Designing a nanobody against a Psychrobacter DUF4258 protein

The starting design is a 123-residue nanobody that sits against a DUF4258 domain-containing protein from Psychrobacter, mainly through its CDR1 and CDR3 loops. All structures here are modelled, and every effect on binding is a prediction drawn from them.

Target, possibly one domain of the protein: MLKPTYHFEKRIAQRGISRAMVKWTIDNGEIKGDKFITTRKIIRSIISKMNARITKLDRLKTKFKHFNVARLIDKARNRLLVQKKIALKILAKGGVVVVVDNAALITAYDVDSYKKY

Starting nanobody: QVQLQESGGGLVQAGDSLRLSCAASGRGFSLYRMGWFRQAPGKEREFVAASSSSTYYADSVKGRFTISRNNAKNTVYLQMNSLKPEDTAVYYCVAMLLGFGGEVSAPEDYDYWGQGTQVTVSS

This is the structural model for those sequences.
């Protein structure tokens, strides 16, 4: 109880689930009861939208390459690339599920390992 | 992504009170430690207050500032009483995902930062 943070982080690290993966799943996952759920279908859909956004930003950067706004475009693009890297790691696990209870993180697991049970 | 927007800053006289608000967008607000940092010109970012299951305050503001939160409204507040010129700074709303360890007073441990709101306290 007093150290759910320490035990939670250690437990999910043993499953190859990082803080970034947990945040991504909370931000993007489907909410079902006490769970935030990402699946291959959800993740691929989001990556597809990210790729489209990156392409649009690349076109805008070419159009405005000599203006200060180009730095803002690069910042937005780099943020999407970081998020995409996290999404690809989650995809490699078949998705991640984050379980919560009364505003506390209880556990997280990858979908591929969960299917064994 | 959590996005944080501060409001309520302004110019006041020493001894006055101000209330800062921070609206959070995104999901899972209750999973976060919410807090406030401040930065005076030419100085490092300084921890002010944080709220999760407990509340935390920098020694310089204890007894004068009160942090509160409303999870239903995704909002955190900082009530600042007995303001001093030393309190003049840009105040940042911050959020840290709980469950991973993190030092309440360490700015590098906070995942999300607002744009800041200016508080100026004149003598």

Numbering is sequential along each chain rather than by an antibody scheme. In CDR1, Arg27 hydrogen-bonds to the target's backbone at Ile26, Asp27 and Gly29, while Leu31 rests on a hydrophobic patch formed by the target's Ile26, Val100, Ala103, Ala104 and Leu105. In CDR3, Leu97 and Phe100 lie against the target's helices, and Asp111 forms salt bridges with its Arg19 and Lys23. Each step modifies the running best, initially this design.

Step 1 evaluates threonine in place of Gly28 and tyrosine in place of Leu31, both in CDR1, and the result is predicted to bind far more loosely than the running best. No reliable pose emerges. Gly28 only grazes the target, but Leu31 covers the hydrophobic patch, where a larger ring with a polar tip may fit poorly.

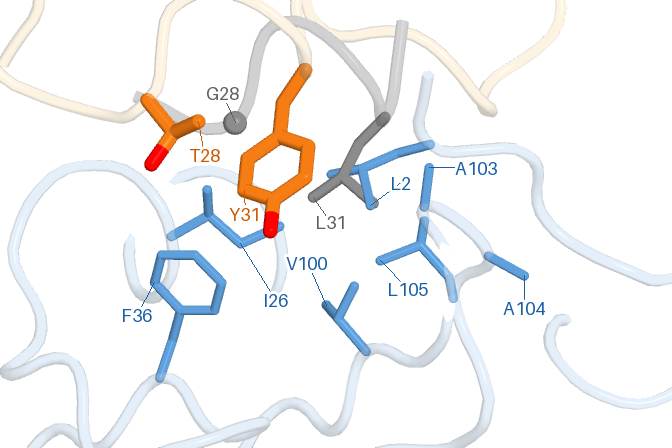
Tyr31 and Thr28 near the target's Ile26, Val100 and Leu105, with old side chains gray, new ones orange and target residues blue. The close-ups each come from a single predicted structure, whose polar contacts are dashed; the discussion ignores those that don't recur across predictions.

With alanine in place of Gly101 and phenylalanine in place of Asp111, both in CDR3, predicted binding weakens sharply. The complex cannot be modelled with confidence. Phenylalanine has no charge to offer the target's Arg19 and Lys23, and alanine may restrict the loop.

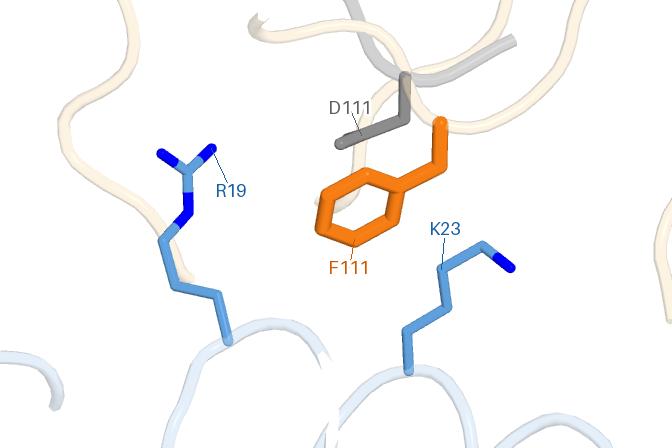
Phenylalanine in place of Asp111, with the target's Arg19 and Lys23.

Swapped into CDR3, tyrosine in place of Gly99 and tryptophan in place of Asp111 severely impair predicted binding. The pose is again uncertain. The salt bridges lose their acid, and a ring may crowd the spot where Gly99 skims the target's Phe8 and Glu9.

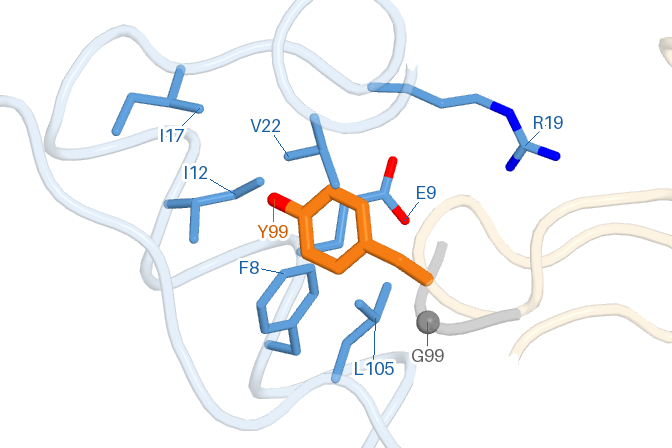
Tyrosine in place of Gly99, overlaid on the earlier pose near the target's Phe8, Glu9 and Arg19.

Step 4 tests methionine in place of Leu31 and valine in place of Asp111, giving a much looser predicted binder. It has no dependable pose. Methionine stays hydrophobic, so the missing charge at 111 is a plausible cause, though the effects cannot be separated.

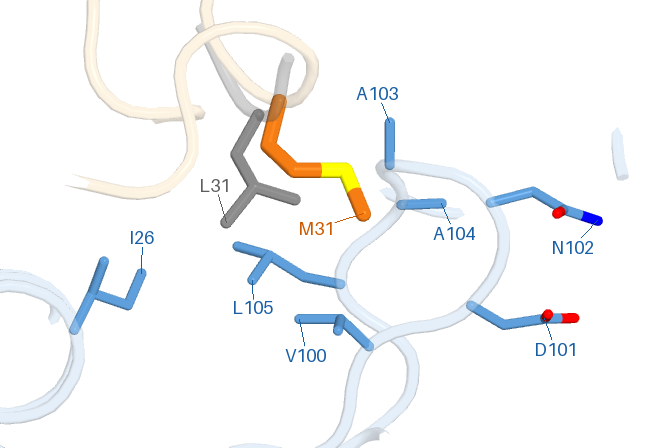
Methionine in place of Leu31, overlaid on the earlier pose near the target's Ile26, Val100 and Leu105.

With serine in place of Arg27 and glutamine in place of Leu97, computed binding falls steeply. The model cannot place the binder reliably. Serine is probably too short to reach the target backbone as arginine does, and glutamine brings a polar amide where leucine meets the target's Ile26 and Leu105.

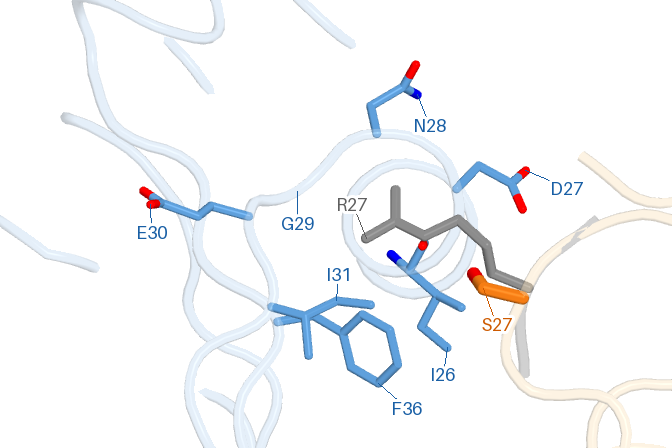
Serine in place of Arg27, overlaid on the earlier pose near the target's Ile26, Asp27 and Gly29.

Introducing aspartate in place of Leu31 and phenylalanine in place of Gly99 greatly impairs predicted binding. No convincing arrangement is found. Burying a charge on the hydrophobic patch is likely costly, and the ring at 99 may lack room.

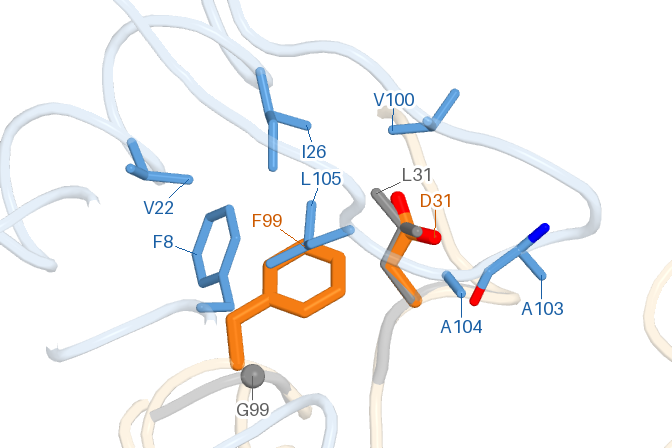
Phe99 and Asp31, overlaid on the earlier pose near the target's Phe8, Ile26 and Leu105.

Step 7 evaluates phenylalanine in place of Arg33 in CDR1 and glutamate in place of Met96 in CDR3, and the result is a tighter predicted binder. Arg33 has no steady contact, whereas Phe33 leans on the target's Lys3. Met96 only brushes the target's Arg19, whereas Glu96 forms a salt bridge with its Lys23. Losing a positive charge and adding a negative one plausibly suits this basic surface.

Elsewhere, the binder's Tyr56 meets the target's Met1, and the backbones of Gly101 and Gly102 hydrogen-bond to the target's Glu9 and Lys3, respectively. The binder's Leu97 and Asp111 lose their polar links to the target's Arg19. Both replacements are carried forward.

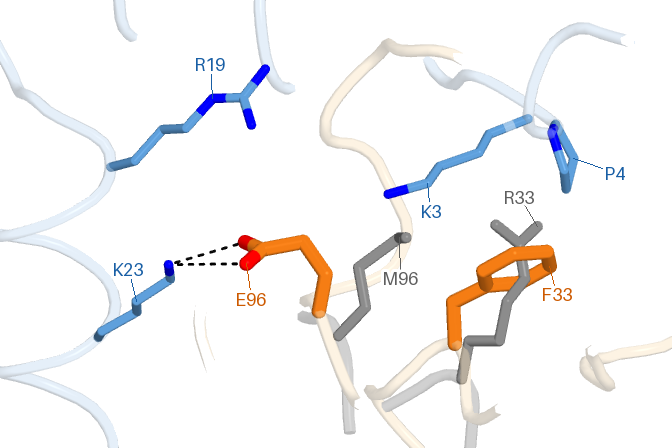
Glu96 and Phe33 with the target's Lys3, Arg19 and Lys23.

With methionine in place of Gly102 and glycine in place of Asp111, predicted binding weakens. Gly102's backbone bond to the target's Lys3 disappears, as does the salt bridge from 111 to its Lys23. Neighbouring Glu103 and Val104 also lose their hold on the target's Met1, suggesting that this stretch of CDR3 shifts.

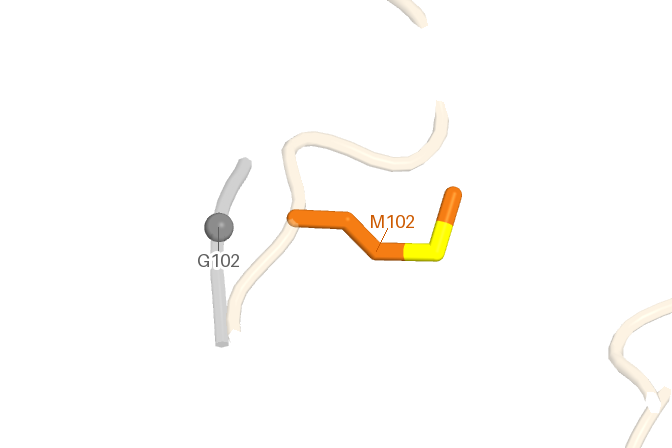
Methionine in place of Gly102, with no target residue close enough to draw.

Swapped in together, arginine in place of Ser30 in CDR1 and aspartate in place of Glu103 in CDR3 boost predicted binding. Serine hardly reaches the target's Ala103, while the longer arginine lies against it and hydrogen-bonds to the backbone of the adjacent Asn102. The binder's Asp103 keeps glutamate's bond to the target's Met1 backbone, with less packing. The added reach at 30 may help, but neither replacement is isolated. Both join the running best.

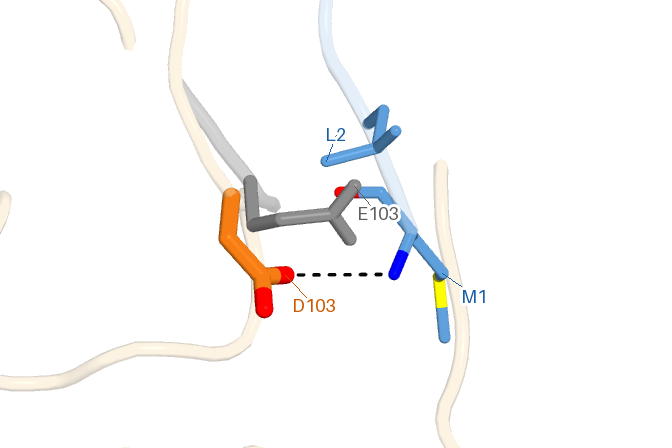
Aspartate in place of Glu103, with the target's Met1 and Leu2.

Step 10 tests threonine in place of Glu96 and tryptophan in place of Val104, both in CDR3, yielding a far looser predicted binder. Tryptophan spreads over the target's Met1, Leu2 and Lys3, adding contact. However, Glu96 by now pairs with the target's Arg19 and Lys23, and threonine offers only a hydrogen bond to Arg19 and some packing on Lys3. The extra surface apparently does not make up for the lost charge and the reduced packing of the binder's Arg27.

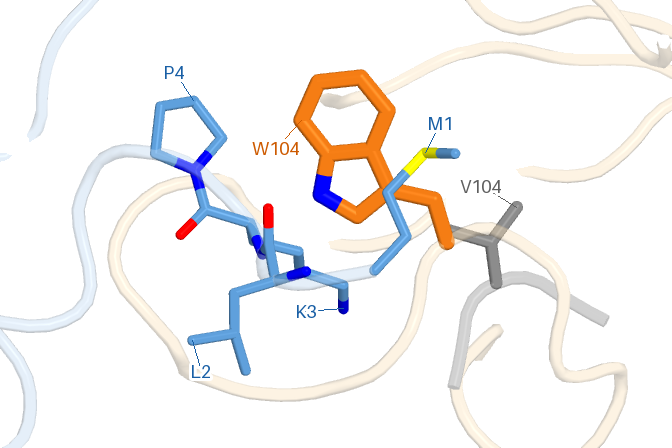
Tryptophan in place of Val104, with the target's Met1, Leu2, Lys3 and Pro4.

With arginine in place of Gly99 and proline in place of Val104, predicted binding drops heavily. The pose is unresolved. Arginine adds bulk and positive charge near a basic surface, and proline lacks the amide hydrogen that Val104 may use in its backbone bond with the target's Met1.

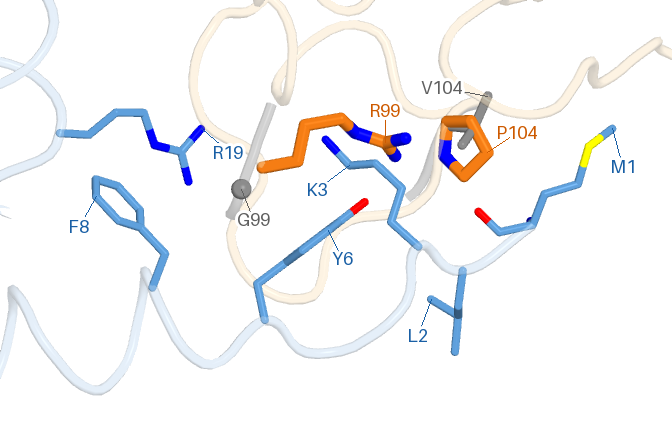
Arg99 and Pro104, overlaid on the earlier pose near the target's Met1, Lys3 and Phe8.

Swapped in alone, lysine in place of Arg30 leaves predicted binding about the same. Lysine still rests on the target's Ala103 but loses the hydrogen bond to Asn102, which suggests that bond is dispensable. Arg30 stays.

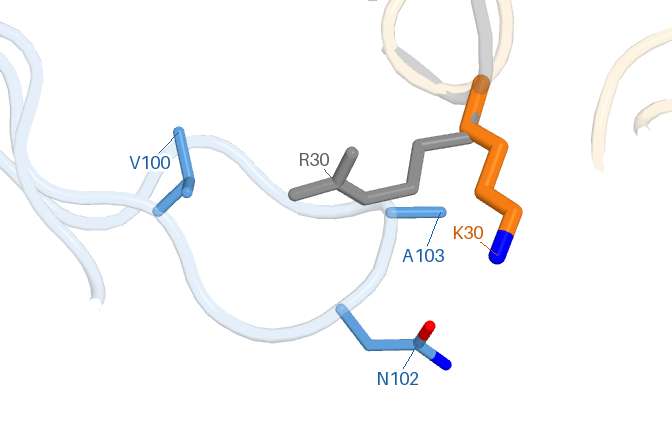
Lysine in place of Arg30, with the target's Val100, Asn102 and Ala103.

Step 13 evaluates histidine in place of Tyr112 in CDR3, and the result is predicted to bind more tightly. Tyrosine simply lies against the target's Lys23, while histidine hydrogen-bonds to it. A ring nitrogen that can accept a bond from lysine likely explains the gain. His112 is carried forward.

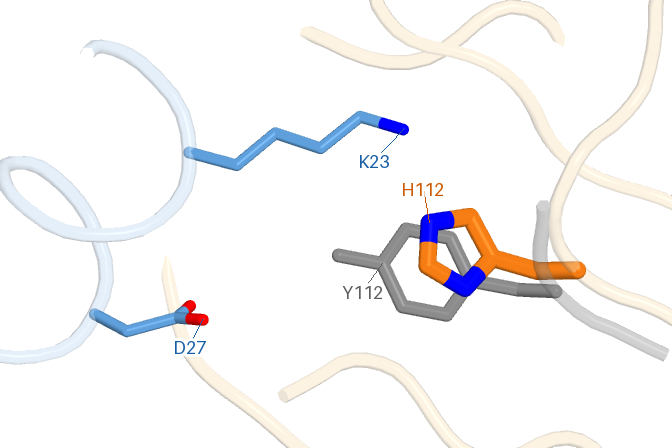
Histidine in place of Tyr112, with the target's Lys23 and Asp27.

With glutamine in place of Tyr32 in CDR1 and serine in place of His112, computed binding weakens greatly. No trustworthy pose remains. Serine may be too short to reach the target's Lys23. Tyr32 makes little contact, so any role it has may be in supporting the loops.

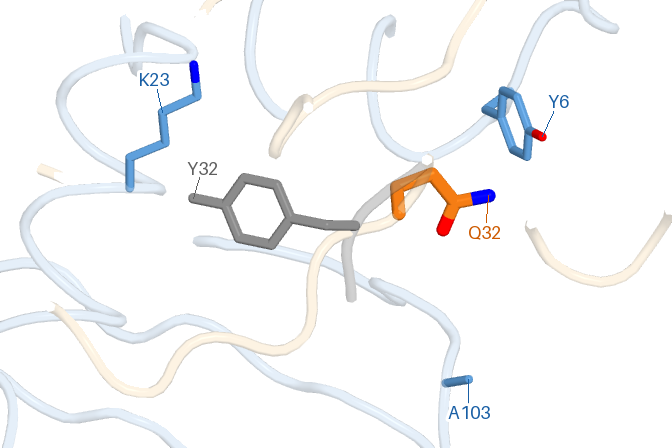
Glutamine in place of Tyr32, overlaid on the earlier pose near the target's Tyr6, Lys23 and Ala103.

Introducing valine in place of Arg27 and leucine in place of Gly99 badly impairs predicted binding. The binder's placement is uncertain. Valine's side chain cannot replace arginine's hydrogen bonds or, probably, its reach to the target's Ile31 and Phe36, and leucine again adds bulk at 99.

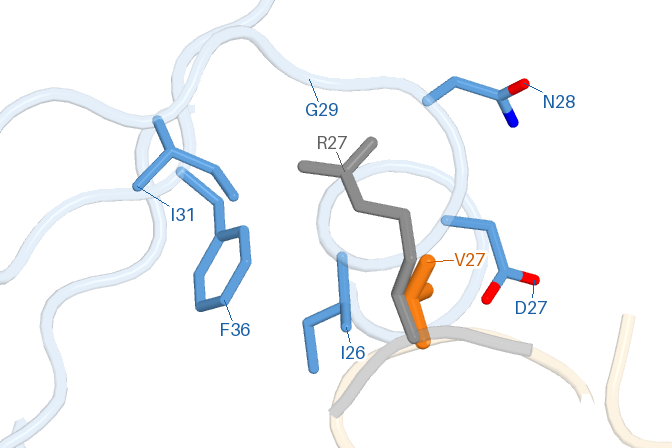
Valine in place of Arg27, overlaid on the earlier pose near the target's Asp27, Ile31 and Phe36.

Step 16 tests asparagine in place of Arg30 and leucine in place of Phe100, producing a much looser predicted binder. Asparagine keeps the bond to the target's Asn102 but leaves its Ala103. Leucine still meets the target's Phe8 and Arg19, gaining a backbone bond to the latter, but loses Glu9 and Ile12. The binder's Gln1 and Phe47 also lose packing.

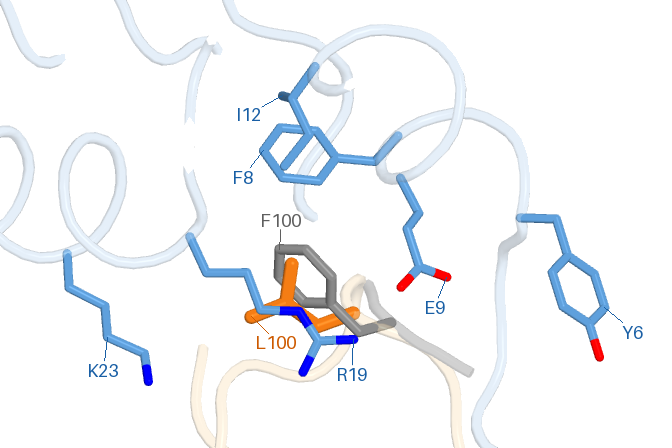
Leucine in place of Phe100, with the target's Phe8, Glu9, Ile12 and Arg19.

With leucine in place of Phe100 alone, predicted binding weakens sharply, this time without a reliable pose. The replacement is therefore enough to cause a large loss. The broad, flat ring probably fills the space among the target's Phe8, Glu9, Ile12 and Arg19 better than leucine can.

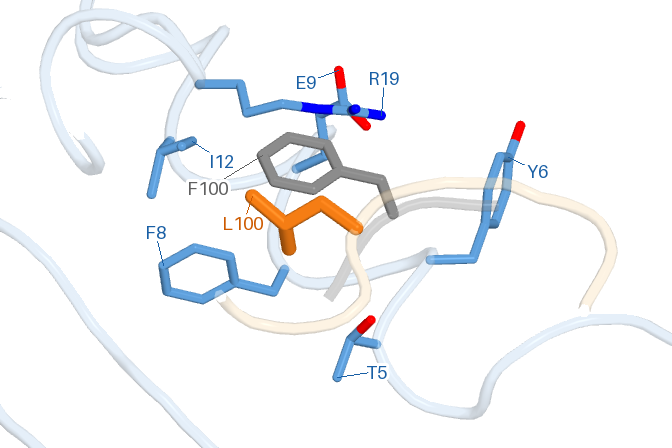
Leucine in place of Phe100, with the target's Tyr6, Phe8, Ile12 and Arg19.

Swapped into CDR3, tyrosine in place of Glu96 and proline in place of Gly101 strongly impair predicted binding. The model gives no settled pose. Tyrosine cannot form salt bridges with the target's Arg19 and Lys23, and proline cannot donate a backbone hydrogen bond to its Glu9.

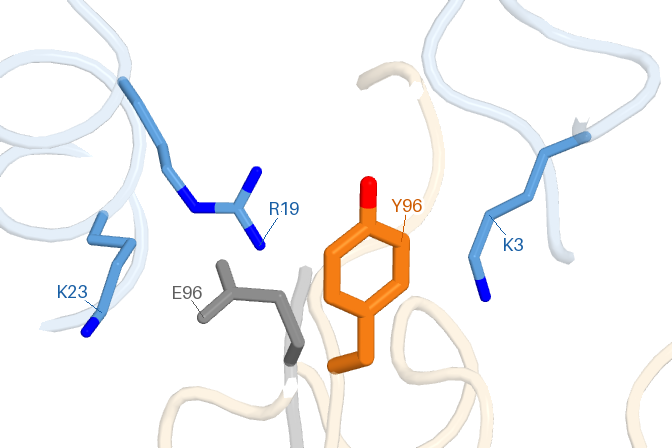
Tyrosine in place of Glu96, with the target's Lys3, Arg19 and Lys23.

Step 19 evaluates tryptophan in place of Leu97, and the result is a far looser predicted binder. It cannot be positioned with confidence. Leucine nestles among the target's Val22, Lys23 and Leu105, a space that is likely too small for tryptophan.

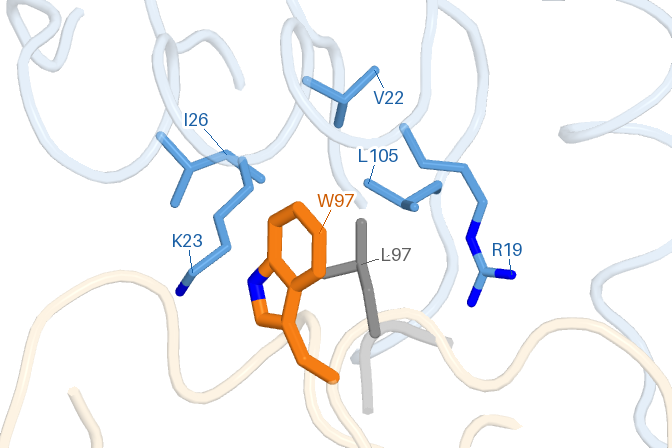
Tryptophan in place of Leu97, with the target's Val22, Lys23, Ile26 and Leu105.

The best design overall comes from step 13 and carries Arg30, Phe33, Glu96, Asp103 and His112. It is predicted to bind far better than the start, with moderate confidence in the modelled interface.

Final nanobody: QVQLQESGGGLVQAGDSLRLSCAASGRGFRLYFMGWFRQAPGKEREFVAASSSSTYYADSVKGRFTISRNNAKNTVYLQMNSLKPEDTAVYYCVAELLGFGGDVSAPEDYDHWGQGTQVTVSS

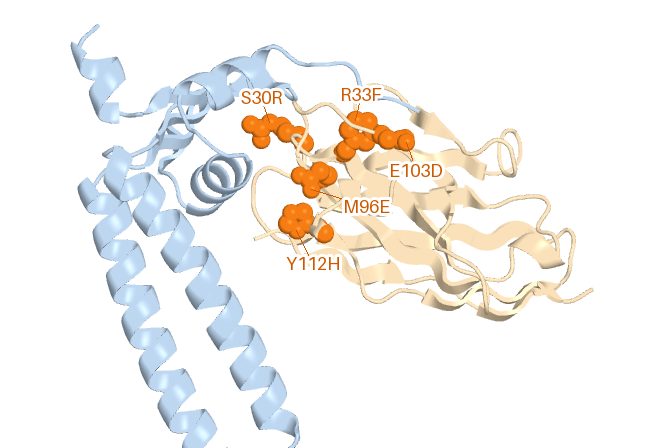
The whole final complex, with the target pale blue, the binder pale orange and side chains that differ from the start as orange spheres.

Against this target, the predictions favor acids at binder positions 96 and 111 and a hydrogen-bonding histidine at 112, facing the target's basic Arg19 and Lys23. They also favor closely sized hydrophobic residues, phenylalanine at 100 and leucine at 97, over a smaller residue at 100 or a bulkier one at 97. In CDR1, they support arginine at 27 for the target backbone, arginine or lysine at 30, leucine at 31 on the hydrophobic patch, and phenylalanine at 33 against the target's Lys3.

The predictions argue against removing the acids, adding side chains at Gly99, Gly101 or Gly102, or putting proline where CDR3 bonds to the target through its backbone. The evidence is most direct at 30, 97, 100 and 112, which are tested singly; the other preferences are inferred from paired replacements.